# Nanobody mutations against a bacterial inorganic diphosphatase

The target was a bacterial inorganic diphosphatase, an enzyme that hydrolyzes pyrophosphate. The site spanned several strands and adjoining loops, with a mix of aromatic, aliphatic and charged side chains.

Target sequence: MVSMFTKAIDFLGKTVSVHIDRPLHTKHPKHGWVYELNYGFVPHTKSPDREELDVYVIGVNKPVEKFAGVCVTIIHRTNDDDNKLIVVSEDQKEYY

Starting nanobody: QVQLVETGGGLVQAGGSLRLSCAASGNIFRENDMGWFRQAPGKQRELVAAILQISTAGYADSVKGRFTISRDNTKGSVYLQMNSLKPEDTAVYYCAAGRITRLKFIFDYWGRGTQVTVSS

In silico complex, binder last:
């Protein structure tokens, strides 16, 4: 069986290139909530919710639009349709 | 059934402080982002603060610098420390659990609410 969806687990421990479309300190245009982390996605991926695989970038204290780092963990939900990667800089991976 | 239970509401003078607590039953706490919403009479429910599964917090502009959300993963509890309270903060405060994504805020689980009244 070949899955059509990206498996988040395949990124664990690997360097991941991330595009950030919710940079640190920016406000969500609809809800007004301020993102206190860089939030983005892995380009060219497809999650079951038909969007790219989501990524939290942790430990970067300024807004960025692109980032490359190490996937140190995966956030799962019981229904598995909204998994997220946690990506940190290479020099911070030991703290996670 | 999943249950979120808020405590800590009450009457307080302007300039005062309150700490709200929310206990989550079952596995809901571990698997969700958590939030505090409020609703004043005649107004729509609004997000006050939210805290991700990874403990990163965010706030509405009207409360930033005065309110602090936190979570205790060991106890399965979420807190809202409310300082420098104003009469405008008077509302029913609801604990909620759900998902904050790049695209959507989806909160599926709600407590019954706790009243906060700030007198001048």
């Amino acid at each position: 069986m070949v899955s059509m969806f990206t498996k988040a687990i395949d990124f664990l421990g690997k360097t991941v290139s991330v595009h950030i479309d919710r940079p640190l300190h920016t406000k969500h245009p609809k809800h007004g909530w301020v993102y206190e982390l860089n939030y983005g996605f892995v380009p060219h991926t497809k999650s079951p919710d038909r969007e790219e695989l989501d990524v939290y970038v942790i430990g970067v204290n300024k807004p960025v639009e692109k980032f490359a780092g190490v996937c140190v963990t995966i956030i799962h939900r019981t229904n598995d349709d909204d998994n997220k990667l946690i990506v940190v800089s290479e020099d911070q991976k030991e703290y996670y | 059934q999943v249950q979120l239970v808020e405590t800590g509401g009450g009457l307080v003078q302007a300039g005062g402080s309150l700490r709200l607590s929310c206990a989550a039953s079952g596995n809901i706490f571990r698997e969700n982002d958590m939030g505090w919403f409020r609703q004043a009479p005649g107004k729509q429910r609004e997000l006050v603060a939210a805290i991700l599964q990874i403990s990163t917090a965010g706030y509405a502009d009207s409360v930033k610098g005065r309110f602090t959300i936190s979570r205790d993963n060991t106890k399965g509890s979420v807190y809202l420390q409310m300082n420098s309270l104003k009469p405008e903060d008077t509302a029913v405060y609801y604990c909620a659990a759900g998902r904050i994504t790049r695209l959507k805020f989806i909160f599926d689980y709600w407590g019954r609410g706790t009243q906060v009244t700030v007198s001048s």

All structures, and all verdicts on whether a mutation helped, hurt or preserved binding, came from computation rather than measurement. Each mutant was built on and compared with the baseline, the best design at that point. Numbering is sequential along each chain, not an antibody scheme.

## 1. K104E

Lys104, in the binder's CDR3, had no stable target contact. Reversing its charge was favored by the calculation, and Glu104 entered the baseline. The glutamate only grazed target His28, while binder Lys64 lost its salt bridge to target Glu36, so the contacts did not explain the gain.

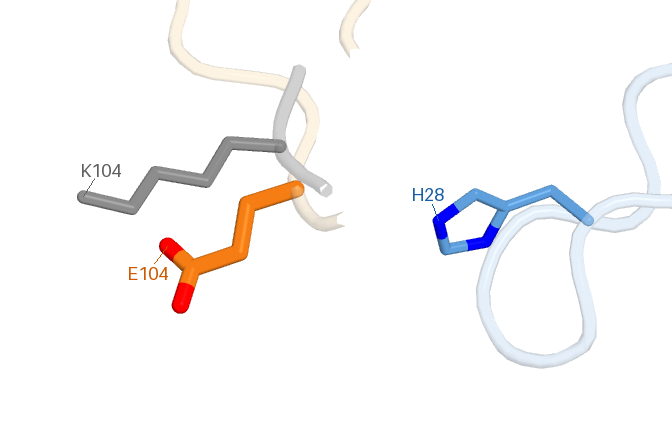
K104E beside target His28, with the old side chain gray, the new one orange and target residues blue. The close-ups each come from a single predicted structure, whose polar contacts are dashed; the description keeps to bonds found in a majority of the models.

## 2. Y59I

Tyr59 in CDR2 brushed target Trp33 and Val34. The isoleucine mutant ranked lower and was dropped. Ile59 made only glancing contact with target Gly32 and Trp33, leaving the cause unclear.

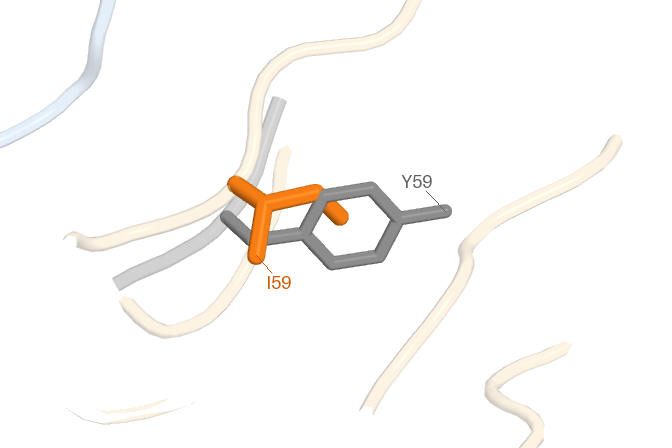
Y59I, with no target residue near enough to be drawn.

## 3. T56I

Thr56 in CDR2 lay against target Glu36. Isoleucine was predicted to be advantageous and was carried forward. It kept that contact and reached target Leu37, probably because the larger, nonpolar side chain suited a leucine neighbor. Binder Lys64 also regained its salt bridge.

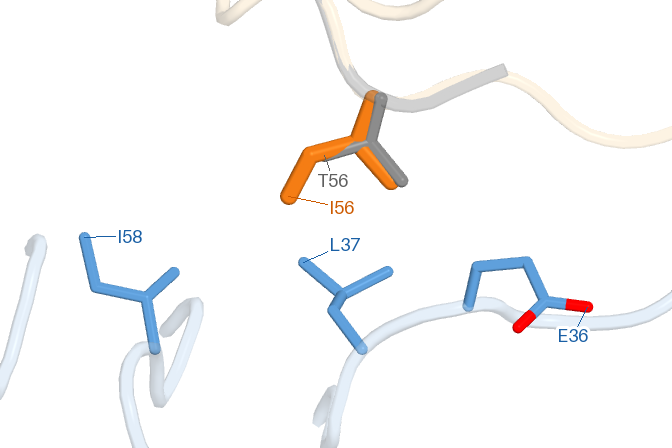
T56I with target Glu36, Leu37 and Ile58.

## 4. I100E

Ile100 in CDR3 packed against target Trp33. Glutamate was computed to be highly unfavorable. It left Trp33 and hydrogen-bonded to target Tyr35, Tyr39 and Tyr56. Those bonds probably could not repay the cost of stripping water from a charge among aromatic rings.

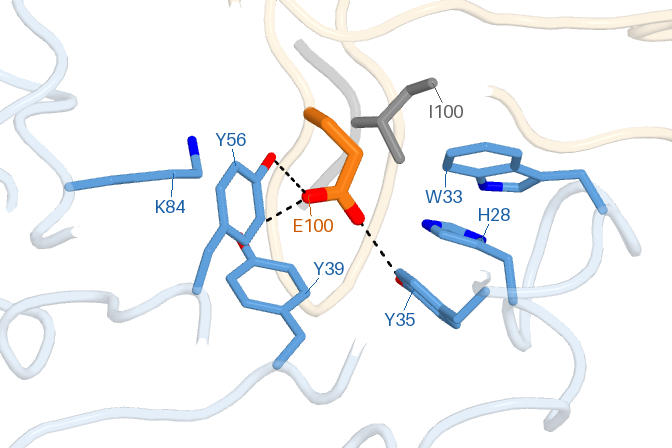
I100E among target Trp33, Tyr35, Tyr39 and Tyr56.

## 5. D33T

The binder's Asp33, in CDR1, lightly touched target Tyr56. Threonine was disfavored by the calculation. It made the same faint contact, and neighboring interactions shifted both ways. Losing a negative charge near target Arg77 may have mattered, since Asp33 paired with that arginine in some models.

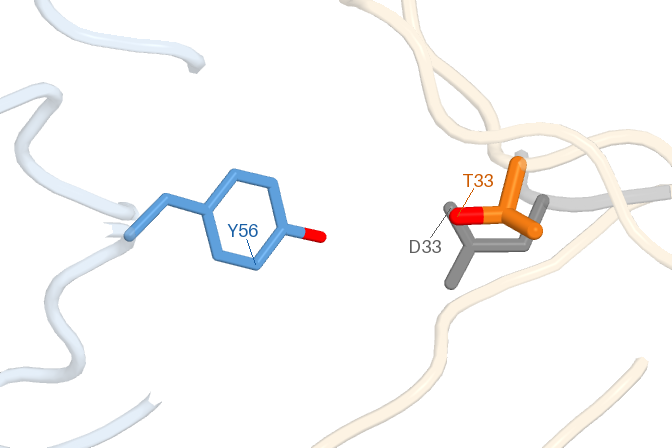
D33T beside target Tyr56.

## 6. A50D and F105I

Ala50 in CDR2 rested on target Trp33, and Phe105 in CDR3 packed against target His28, His31, Trp33 and Tyr35. The double mutant ranked lower. Asp50 kept Trp33 and hydrogen-bonded to Tyr35, while Ile105 retained the histidines and reached target Lys30 but lost Trp33 and Tyr35. Either the added charge or the missing ring could have been responsible.

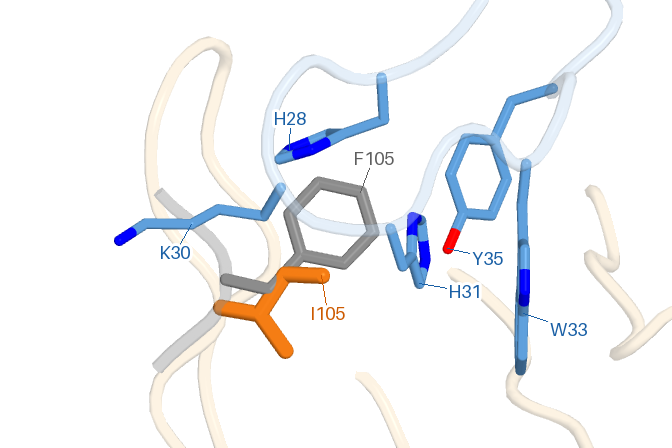
F105I with target His28, Lys30, His31, Trp33 and Tyr35.

## 7. T101G and R102M

In CDR3, Thr101 made a backbone hydrogen bond to target Tyr35. Arg102 packed against target Asp21, Arg22, Tyr39, Gly40 and Phe41, forming salt bridges with target Asp21 and Asp54. The pair of mutations was predicted to be tolerated, without a gain, and the baseline stood. Gly101 kept the backbone bond, and Met102 preserved the packing without the salt bridges. This suggested that filling the space mattered more than charge at 102.

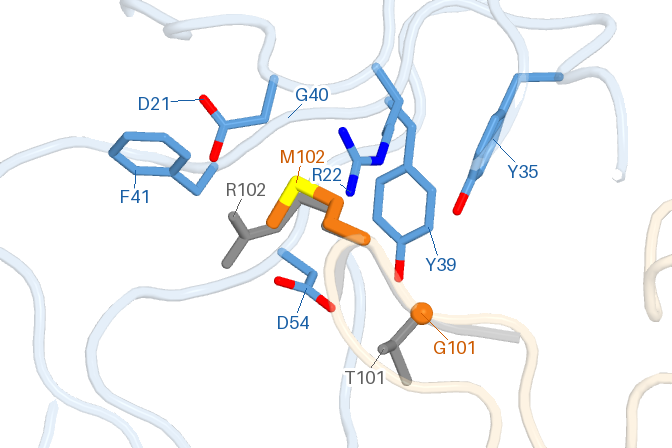
T101G and R102M with target Asp21, Arg22, Tyr35, Tyr39, Phe41 and Asp54.

## 8. E31D and I56T

Glu31 in CDR1 hydrogen-bonded to target Arg77 and Thr78, and Ile56 packed against target Glu36 and Leu37. Together the mutations were expected to hurt. Asp31 kept both bonds, but Thr56 lost Leu37. Given mutant 3, the reversion was the likelier cause, although the aspartate was not tested alone.

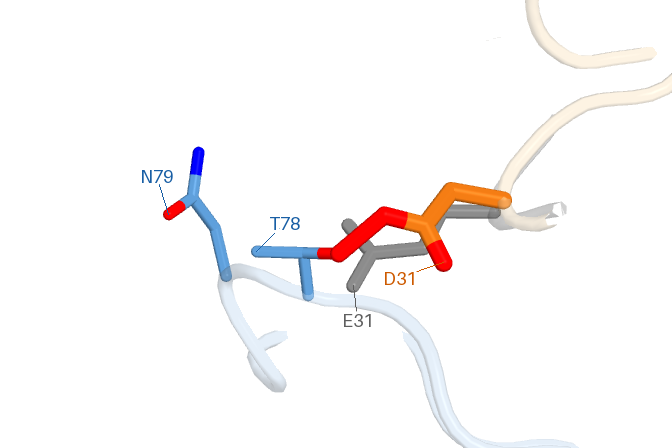
E31D beside target Thr78 and Asn79.

## 9. Y59E and L103I

Tyr59 skimmed target Gly32, Trp33 and Val34, while Leu103 in CDR3 made a backbone hydrogen bond to target His28. This mutant ranked higher and became the baseline. Ile103 kept its bond, and Glu59 formed a backbone-to-backbone bond with Val34. Binder Leu47, Ala50 and Asp61 gained contacts with target His31, Trp33 and Lys27, respectively. Closer seating along this strand may explain the gain, but neither mutation could be credited separately.

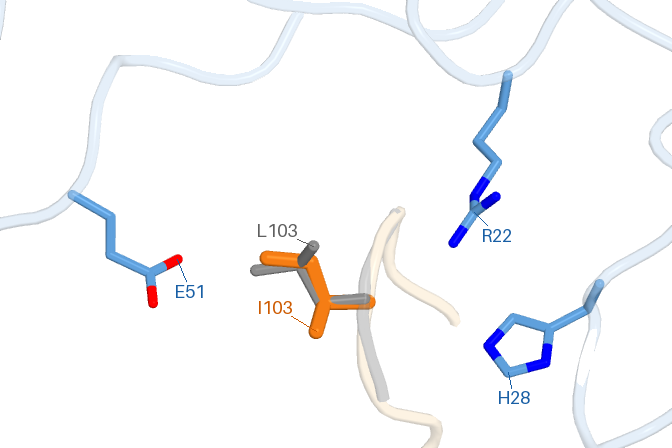
L103I with target Arg22, His28 and Glu51.

## 10. G58S and I100E

Gly58 in CDR2 made a backbone hydrogen bond to target Trp33. Ile100 packed on that tryptophan and bonded through its backbone to target Tyr39. The combination was strongly disfavored by the calculation. Ser58 bonded to the backbone of target Val34, which binder Glu59 released, and Glu100 again traded Trp33 for polar contacts. As in mutant 4, the glutamate alone could have accounted for the loss.

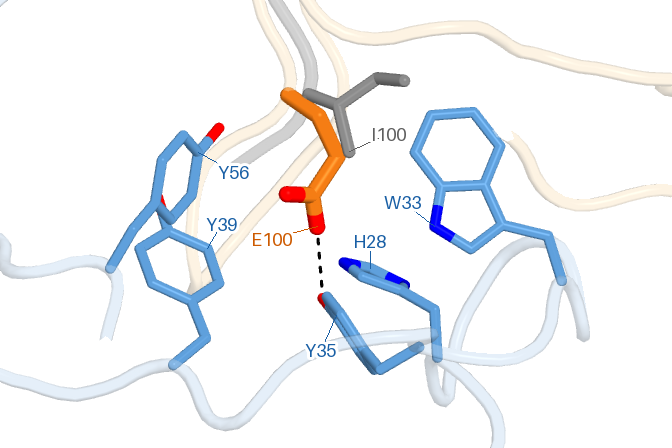
I100E with target His28, Trp33, Tyr35 and Tyr39.

## 11. I100E

Ile100, which contacted target Trp33 and Tyr39, was now mutated alone in the updated baseline. The mutation was predicted to be severely damaging. Glu100 hydrogen-bonded to target Tyr35 and Tyr39 but lost Trp33, and binder Glu59 and Asp61 lost their backbone bonds to the target. The disturbance apparently spread well beyond CDR3.

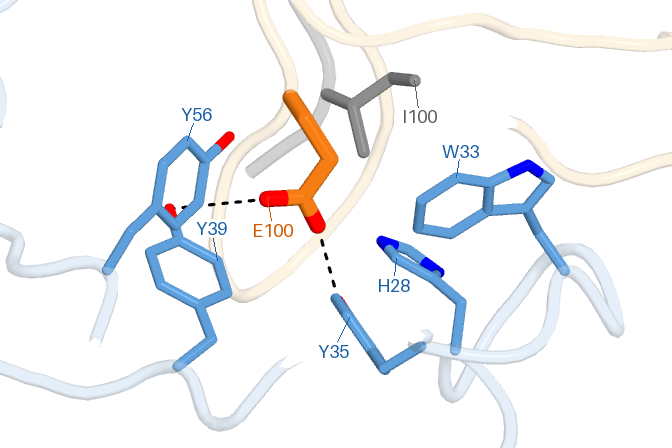
I100E surrounded by target Trp33, Tyr35, Tyr39 and Tyr56.

## 12. Q53W

Gln53 in CDR2 made light contact with target Ile75, His76 and Arg77. Tryptophan was computed to be unfavorable. It packed against Ile75, so added contact was not enough; perhaps a bulky ring fitted this polar margin poorly.

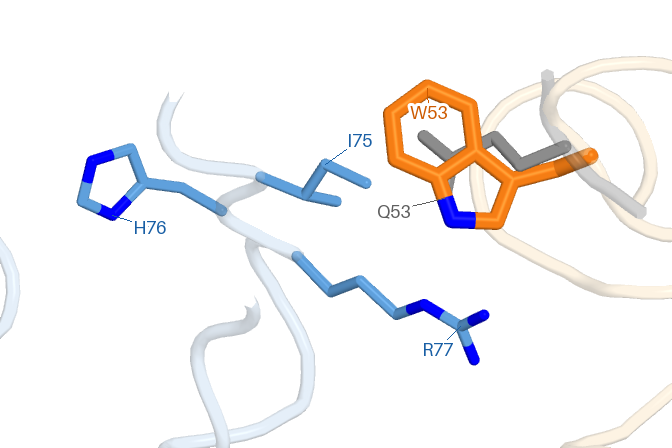
Q53W near target Ile75, His76 and Arg77.

## 13. F105Y

Phe105 sat against target His28, His31, Trp33 and Tyr35. Adding a hydroxyl was expected to hurt greatly. Tyr105 hydrogen-bonded to and packed on His31 but lost the other partners, and binder Glu59 lost its bond to target Val34. The cluster probably could not accommodate the hydroxyl without displacing the ring.

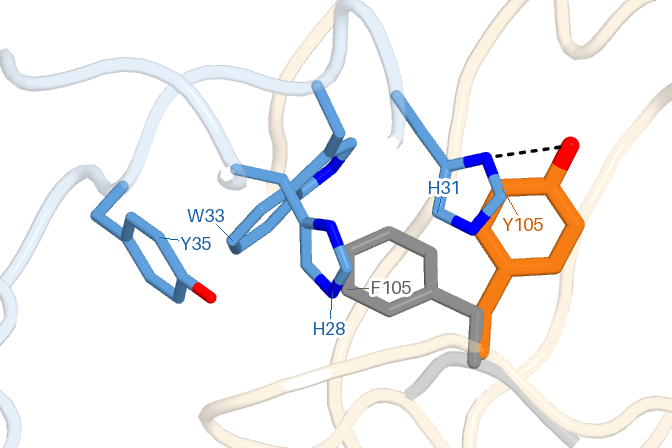
F105Y with target His28, His31, Trp33 and Tyr35.

## 14. E59I and I100E

Glu59 paired with the backbone of target Val34, and Ile100 contacted target Trp33 and Tyr39. The mutant ranked far lower. Ile59 lost the backbone bond and only grazed Trp33, while Glu100 again bonded to the target's tyrosines. Because I100E alone had also ranked far lower, the part played by Ile59 remained uncertain.

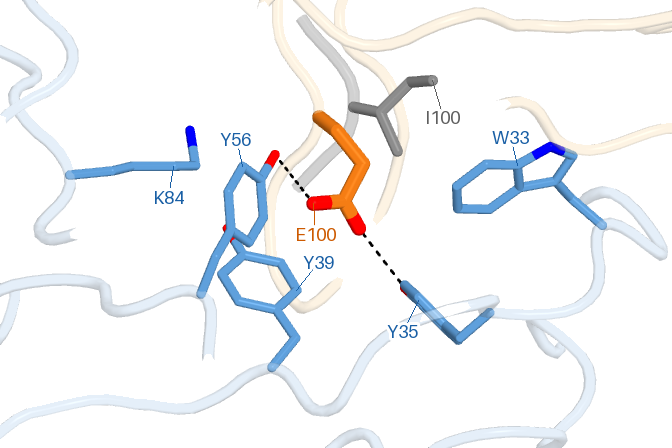
I100E with target Trp33, Tyr35, Tyr39, Tyr56 and Lys84.

## 15. L52N

Leu52 in CDR2 packed against target Trp33, Leu37 and Tyr56. Asparagine was heavily disfavored by the calculation. It kept only Tyr56, and binder Glu59 and Asp61 lost their backbone bonds to the target. A polar amide was probably a poor substitute for the leucine bridging this hydrophobic patch.

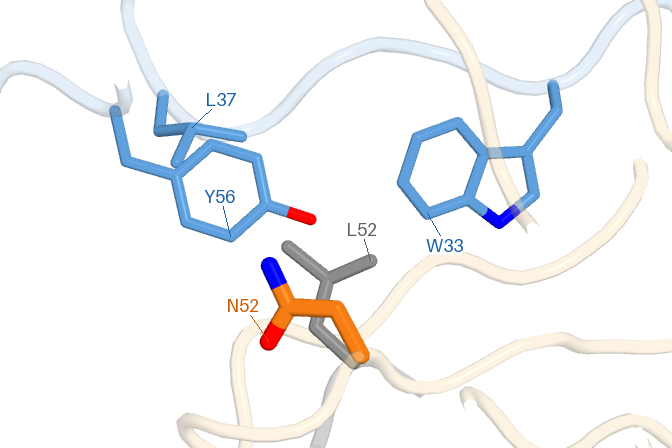
L52N with target Trp33, Leu37 and Tyr56.

## 16. G58S and F105Y

Gly58 hydrogen-bonded to target Trp33, and Phe105 nestled among target His28, His31, Trp33 and Tyr35. The pair was predicted to be damaging, though less so than F105Y alone. Ser58 packed on Trp33 and bonded to the backbone of target Val34, while Tyr105 again kept only His31. The tyrosine likely drove the loss, and the serine may have softened it.

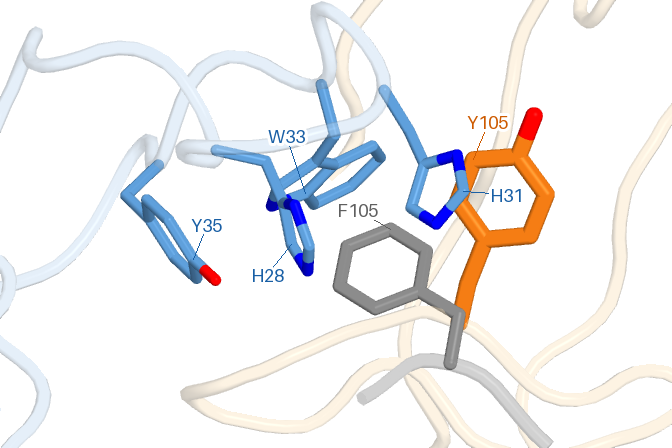
F105Y beside target His28, His31, Trp33 and Tyr35.

## The final design and the target's preferences

Mutant 9 was the best overall, carrying T56I, Y59E, L103I and K104E. It ranked far higher than the starting nanobody, and its interface was predicted with moderate confidence.

Final nanobody: QVQLVETGGGLVQAGGSLRLSCAASGNIFRENDMGWFRQAPGKQRELVAAILQISIAGEADSVKGRFTISRDNTKGSVYLQMNSLKPEDTAVYYCAAGRITRIEFIFDYWGRGTQVTVSS

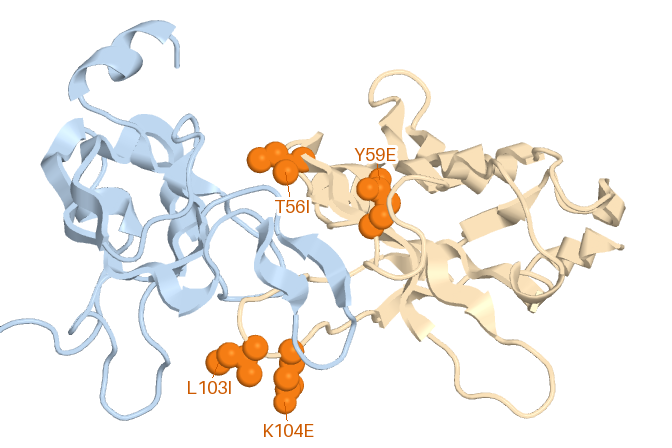
The final complex, with the target pale blue, the binder pale orange and side chains that differ from the start as orange spheres.

The predictions favored nonpolar side chains around target Trp33 and Leu37: binder Leu52, Ile56, Ile100 and Phe105. They also favored Glu104, for reasons the contacts did not show, and Glu59 together with Ile103, with the binder's backbone bonded along target Gly32 to Val34. Binder position 102 appeared to suit a long side chain, since methionine, alongside Gly101, matched arginine. Salt bridges from binder Asp61, Lys64 and Arg99 flanked the final interface but were never tested by mutation.

The clearest things to avoid were charge or polarity at the binder's hydrophobic anchors: glutamate at 100, asparagine at 52 and tyrosine at 105. Tryptophan at 53, threonine at 33 and isoleucine at 59 were also disfavored. Around target Trp33, the predictions favored keeping nonpolar packing over exchanging it for new hydrogen bonds.